Researcher: The target is a DUF7673 family protein from Gammaproteobacteria.

Target sequence: MKPLTATAALASVLAATDEAETARAHAYQQGMPALIRLLDVARRHSGQSAVVGRFLLGLYNGPENPFDLTSLRALDHSLLEDCLLLLRMDNQPAREIHEYLSNGSVLFAELHQAYGQGGAQ

Starting minibinder: SEAEAEKLLAEVQRLFAKERASHDKLYEVSKNYKGSDAERETMLELSQAAVAYRREIHRLVKAFFAQ

Nothing here is measured in a lab: all structures are computed, and each effect is judged from a predicted interface.

The first trial is R54N. The binder's Arg54 hydrogen-bonds to the backbone of target Ala16 and rests against Ala25. What happens?

Modeller: Predicted affinity falls, and the variant has no reliable docking position. Asparagine is probably too short to reach the same partners. The starting design remains the template, the best so far, on which each trial builds.

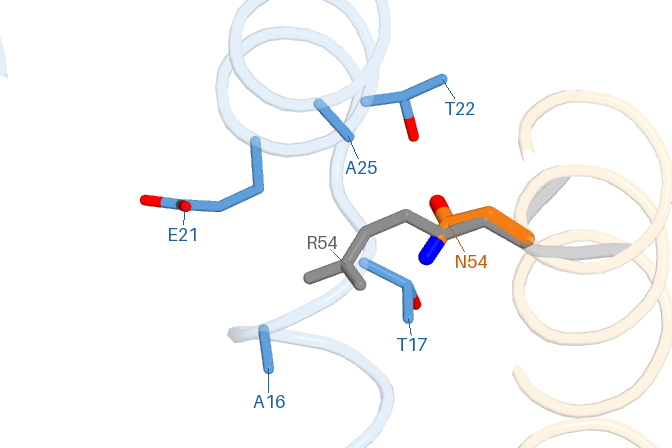
R54N overlaid on the earlier pose near target Ala16 and Ala25, with the old side chain gray, the new one orange and target residues blue. Throughout, dashed lines are the polar contacts of just the one model drawn; the text counts only contacts that most of the models share.

Researcher: What about L26M with I57N? Leu26 touches target Gln29, while Ile57 only grazes target Val13 and Thr17.

Modeller: The pair is predicted to weaken binding, again leaving the placement uncertain. Losing the hydrophobic isoleucine may matter, but either swap could be responsible.

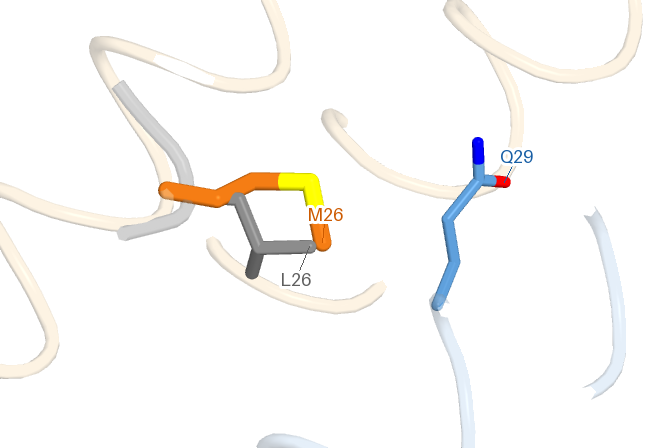
L26M overlaid on the earlier pose, beside target Gln29.

Researcher: Next come H23K and S47Y. Both old residues contact target Gln29, His23 with a hydrogen bond.

Modeller: Predicted affinity rises sharply, and this becomes the template. The binder shifts: Lys23 has no lasting contact, while Tyr47 meets target Gln92 and Pro93 and hydrogen-bonds to the Asn91 backbone. Binder Tyr33, Gly35 and Leu44 now reach target Pro63, Asn61 and Pro93, respectively. The gain plausibly comes from engaging these loops, though either swap could prompt the move.

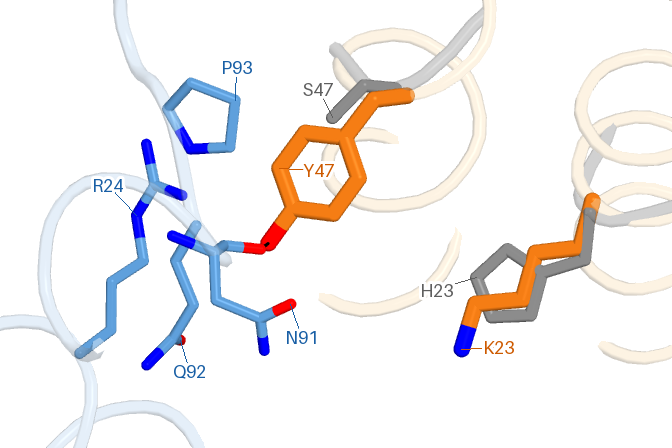
S47Y and H23K, with the old binder overlaid on the new pose, and target Asn91, Gln92 and Pro93.

Researcher: And R55Y with H58R? Arg55 forms a salt bridge with target Glu21, close to the like-charged Arg24. His58 hydrogen-bonds to target Thr17 and lies against Asp18 and Glu21.

Modeller: The predicted effect is strongly negative. Arg58 pairs with Asp18, but Tyr55 hardly reaches the target, and binder Gly35 and Leu44 lose loop contacts. The new salt bridge apparently cannot make up for that.

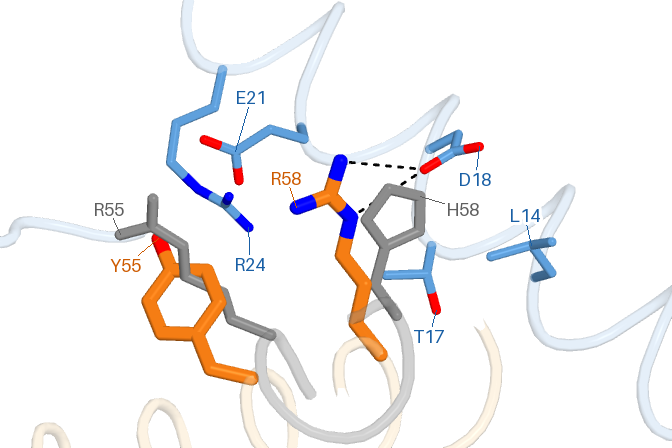
H58R and R55Y beside target Thr17, Asp18, Glu21 and Arg24.

Researcher: How do E2M and L44E fare? Glu2 hydrogen-bonds to the backbone of target Ala6 and Thr7, and to Thr7's side chain. Leu44 sits against target Pro93, Arg95 and Glu96.

Modeller: Predicted affinity drops steeply. Neither new residue keeps a stable contact. Methionine cannot replace the carboxylate's hydrogen bonds, and glutamate may be unwelcome beside Glu96, so both are suspects.

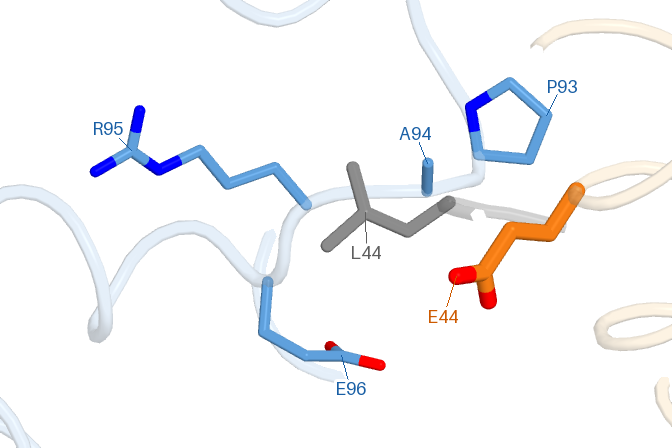
L44E beside target Pro93, Arg95 and Glu96.

Researcher: What of F16L alone? Phe16 touches target Val13.

Modeller: Predicted affinity holds level, and the template stays. Leu16 loses that contact, which suggests it contributes little.

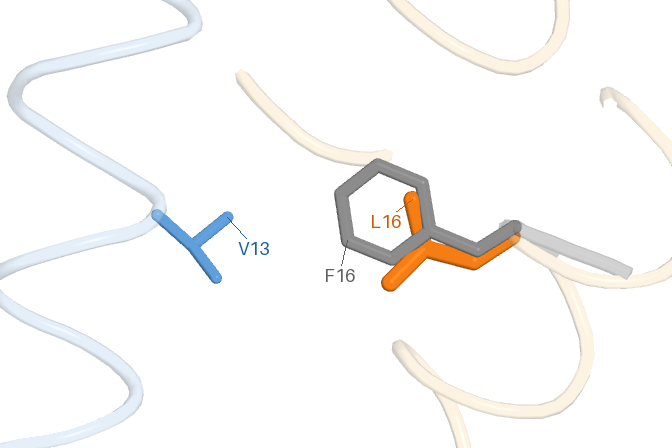
F16L beside target Val13.

Researcher: Now E2W and H58K, replacing Glu2's hydrogen bonds to target Ala6 and Thr7 and His58's to Thr17.

Modeller: They are predicted to weaken binding greatly. Lys58 makes salt bridges with target Asp18 and Glu21, but Trp2 lies against target Lys2 and Pro3 instead, and binder Ala5 leaves Ala6 and Thr7. The first helix may have lost its anchor, although lysine could share the blame.

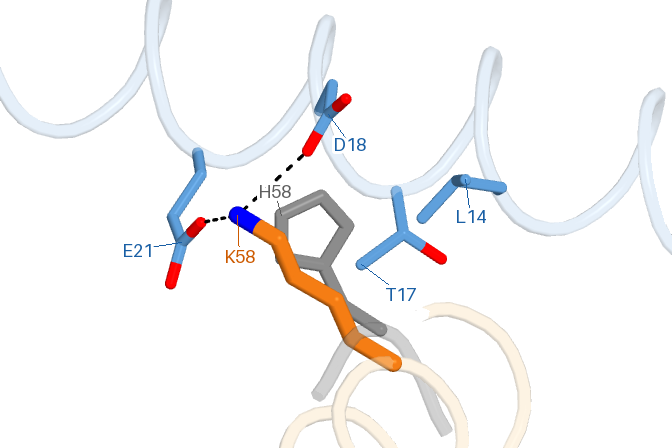
H58K beside target Thr17, Asp18 and Glu21.

Researcher: What about L8N and R55E? Leu8 touches target Leu10, and Arg55 pairs with target Glu21.

Modeller: The predicted effect is neutral, so neither is kept. Asn8 still touches Leu10, while Glu55 puts a negative charge near Glu21. The original salt bridge seems dispensable, perhaps because nearby target Arg24 offsets it.

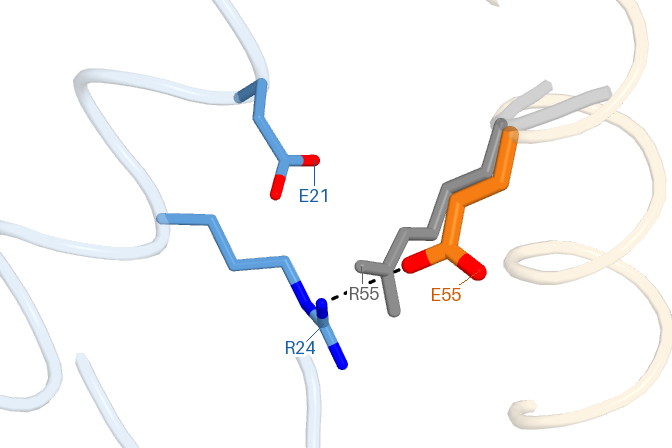
R55E between target Glu21 and Arg24.

Researcher: And F16M with R55K, at the same contacts with target Val13 and Glu21?

Modeller: Predicted binding is about the same, leaving the template in place. Met16 lets go of Val13, and Lys55 touches Glu21 without a salt bridge. Both positions again look tolerant.

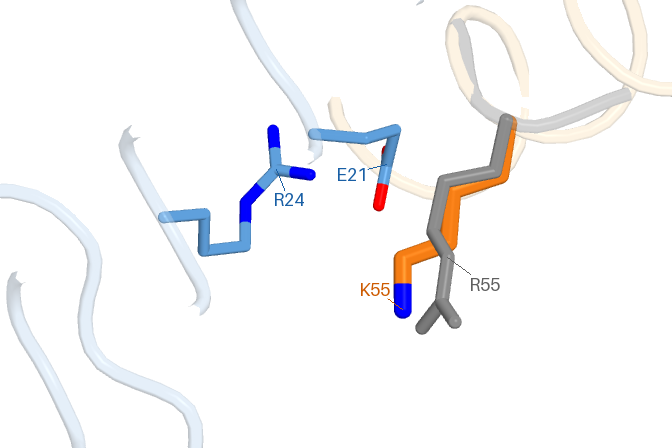
R55K beside target Glu21 and Arg24.

Researcher: Next are E2Y and Y47F. Glu2 holds target Ala6 and Thr7, and Tyr47 hydrogen-bonds to the target's Asn91 backbone.

Modeller: Predicted affinity falls. Tyr2 touches only target Pro3. Phe47 stays against target Gln92 and Pro93 but lacks the hydroxyl for the bond. Hydrogen bonds vanish at both sites, so the cost cannot be assigned.

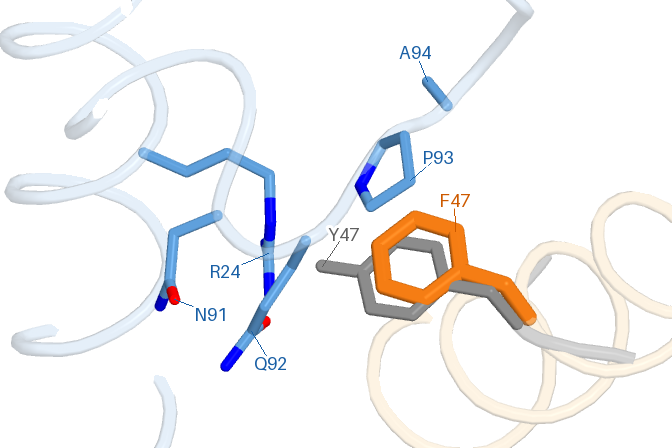
Y47F beside target Asn91, Gln92 and Pro93.

Researcher: Suppose Y47F comes with R54L instead? In this template, Arg54 lies against target Ala20, near Arg24.

Modeller: The predicted effect is large and negative. Phe47 behaves as before, Leu54 merely brushes target Thr17, and binder Gly35 loses its bond to target Asn61. Together with R54N, this hints that position 54 needs a long polar side chain.

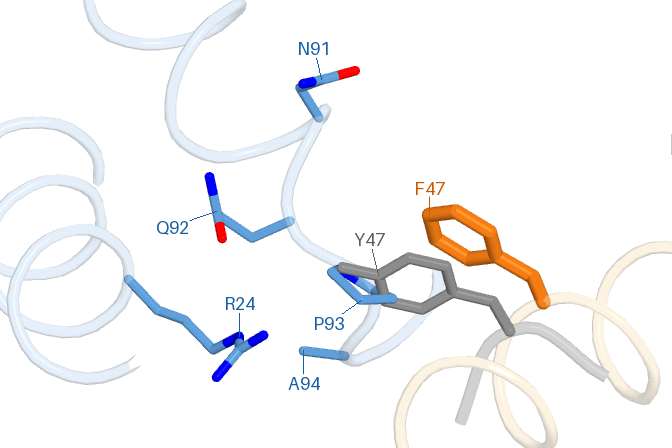
Y47F with target Arg24, Asn91, Gln92 and Pro93.

Researcher: What does A5D do? Ala5 nestles against target Ala6 and Thr7.

Modeller: It is predicted to weaken binding severely, and no dependable pose emerges. This close fit probably has no room for a larger, charged group.

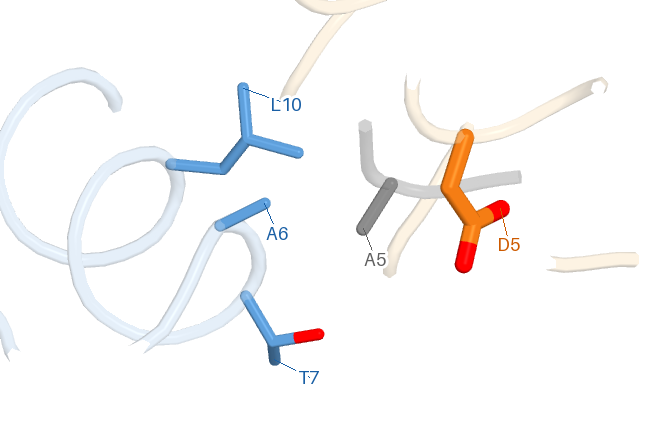
A5D overlaid on the earlier pose, near target Ala6, Thr7 and Leu10.

Researcher: And I57Q alone, where isoleucine just skims target Val13 and Thr17?

Modeller: Predicted affinity plunges, with the placement uncertain. Such light contacts don't explain that. Since I57N also appears in a losing design, isoleucine may support the binder's own fold or shield the hydrophobic patch nearby.

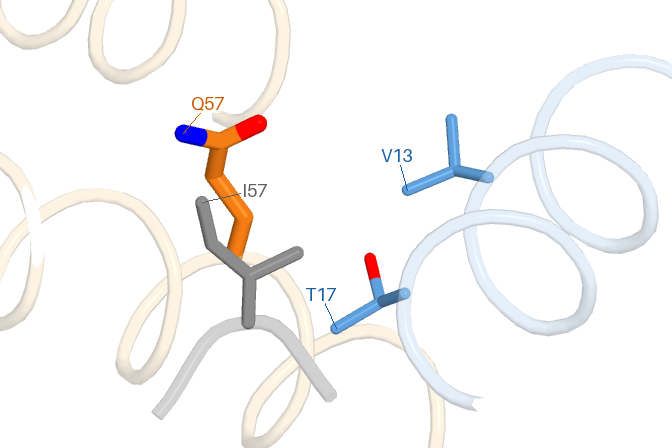
I57Q near target Val13 and Thr17.

Researcher: How about V51L and H58L? Val51 scarcely meets target Arg24, and His58 contacts target Thr17, Asp18 and Glu21.

Modeller: Predicted affinity is essentially unchanged, and the template stands. Leu51 reaches Arg24, and Leu58 covers the same residues as histidine without its hydrogen bond. Fit may matter more than that bond, though a new salt bridge from binder Lys62 to Asp18 could compensate.

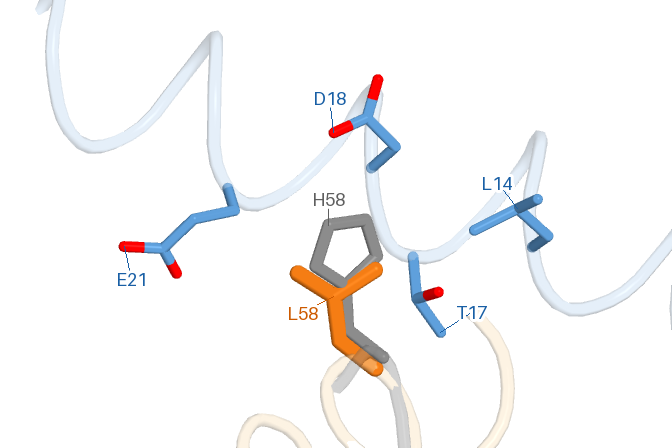
H58L beside target Thr17, Asp18 and Glu21.

Researcher: What follows from Y47I and H58A? Tyr47 lies along target Asn91 to Pro93, and His58 spans Thr17, Asp18 and Glu21.

Modeller: The predicted effect is heavily negative. The binder shifts, taking Ile47 to target Tyr28 and Met32, while Ala58 keeps only Thr17. Contacts with target Asn61 and Pro63 disappear. Alanine may be too small, or isoleucine may favor the other pose.

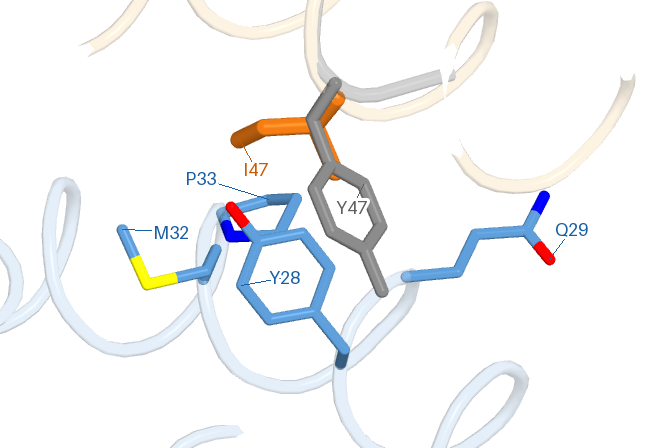
Y47I, with the old binder overlaid on the new pose, near target Tyr28 and Met32.

Researcher: And V29I with Y33R? Val29 has no regular target contact, and Tyr33 rests on target Pro63.

Modeller: These are predicted to strengthen binding, and both enter the template. Ile29 stays off the target, Arg33 keeps the Pro63 contact, and binder Arg40 now meets target Tyr60. The binder may sit better against this loop, but neither swap is isolated.

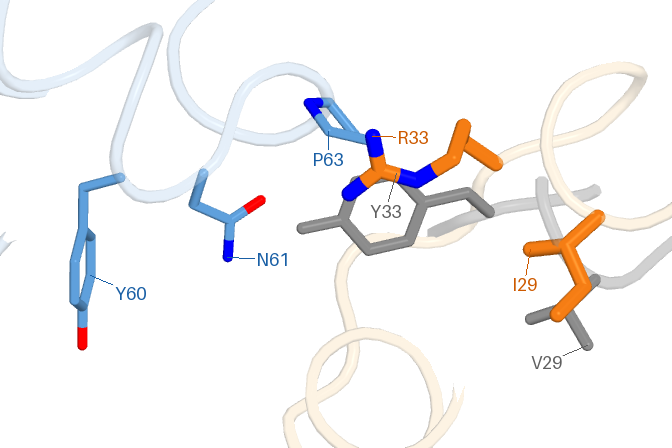
Y33R and V29I, with target Tyr60, Asn61 and Pro63.

Researcher: What about Y47S, restoring the original serine? Tyr47 still bonds to the target's Asn91 backbone and touches Gln92 and Pro93.

Modeller: Predicted affinity rises, making this the template. Ser47 touches only Pro93, but binder Val51 and Arg54 now reach Gln92, the arginine with a hydrogen bond. Removing the ring probably makes room for them. Tyrosine's own bond is evidently unnecessary here, so the earlier Y47F losses may owe more to the accompanying swaps.

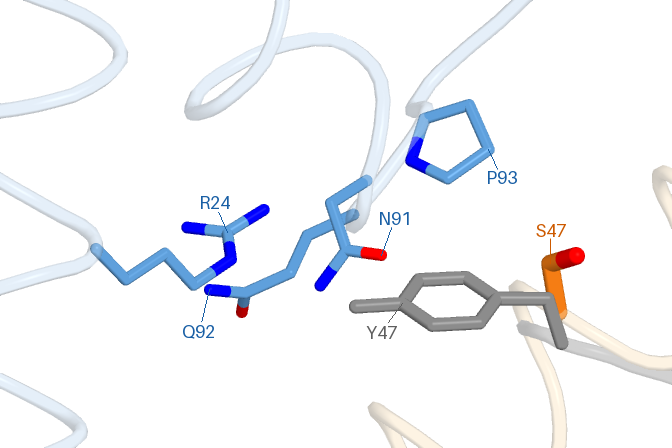
Y47S beside target Asn91, Gln92 and Pro93.

Researcher: Which design is best overall?

Modeller: This last one, which carries H23K, V29I and Y33R and is predicted to bind far better than the start.

Final sequence: SEAEAEKLLAEVQRLFAKERASKDKLYEISKNRKGSDAERETMLELSQAAVAYRREIHRLVKAFFAQ

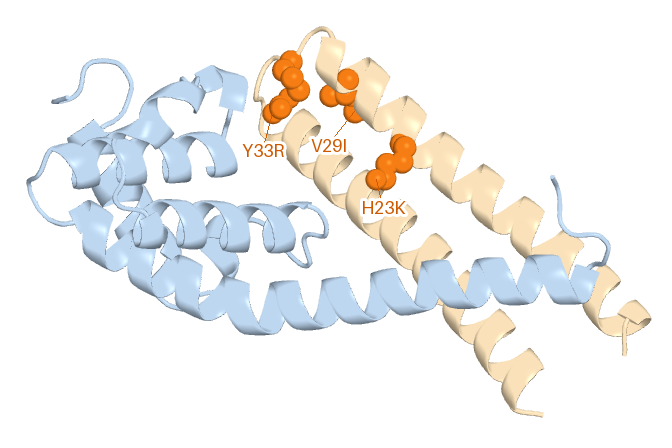
The final complex, with the target pale blue, the binder pale orange and side chains that differ from the start as orange spheres.

Researcher: What does this target want from a binder?

Modeller: The predictions favor gripping both its first helix and its loops. At the helix, they favor Glu2 hydrogen-bonding to target Ala6 and Thr7, a small Ala5 alongside, and hydrophobic Ile57. Binder Leu9, Val61, Phe64 and Phe65 cover target Leu10, though no trial varies them. Histidine or leucine at 58 fits against target Thr17, Asp18 and Glu21.

At the loops, the favored design sets Arg33 on target Pro63, Gly35 by Asn61, Arg40 against Tyr60 and Glu96, and Leu44 on Pro93. A small Ser47 appears to let the long Arg54 reach target Gln92. Binder positions 16 and 55 allow some variety.

The clearest things to avoid are aspartate at 5, glutamine at 57 and asparagine at 54. Paired swaps also caution against hydrophobic residues at 2, glutamate at 44, and arginine, lysine or alanine at 58.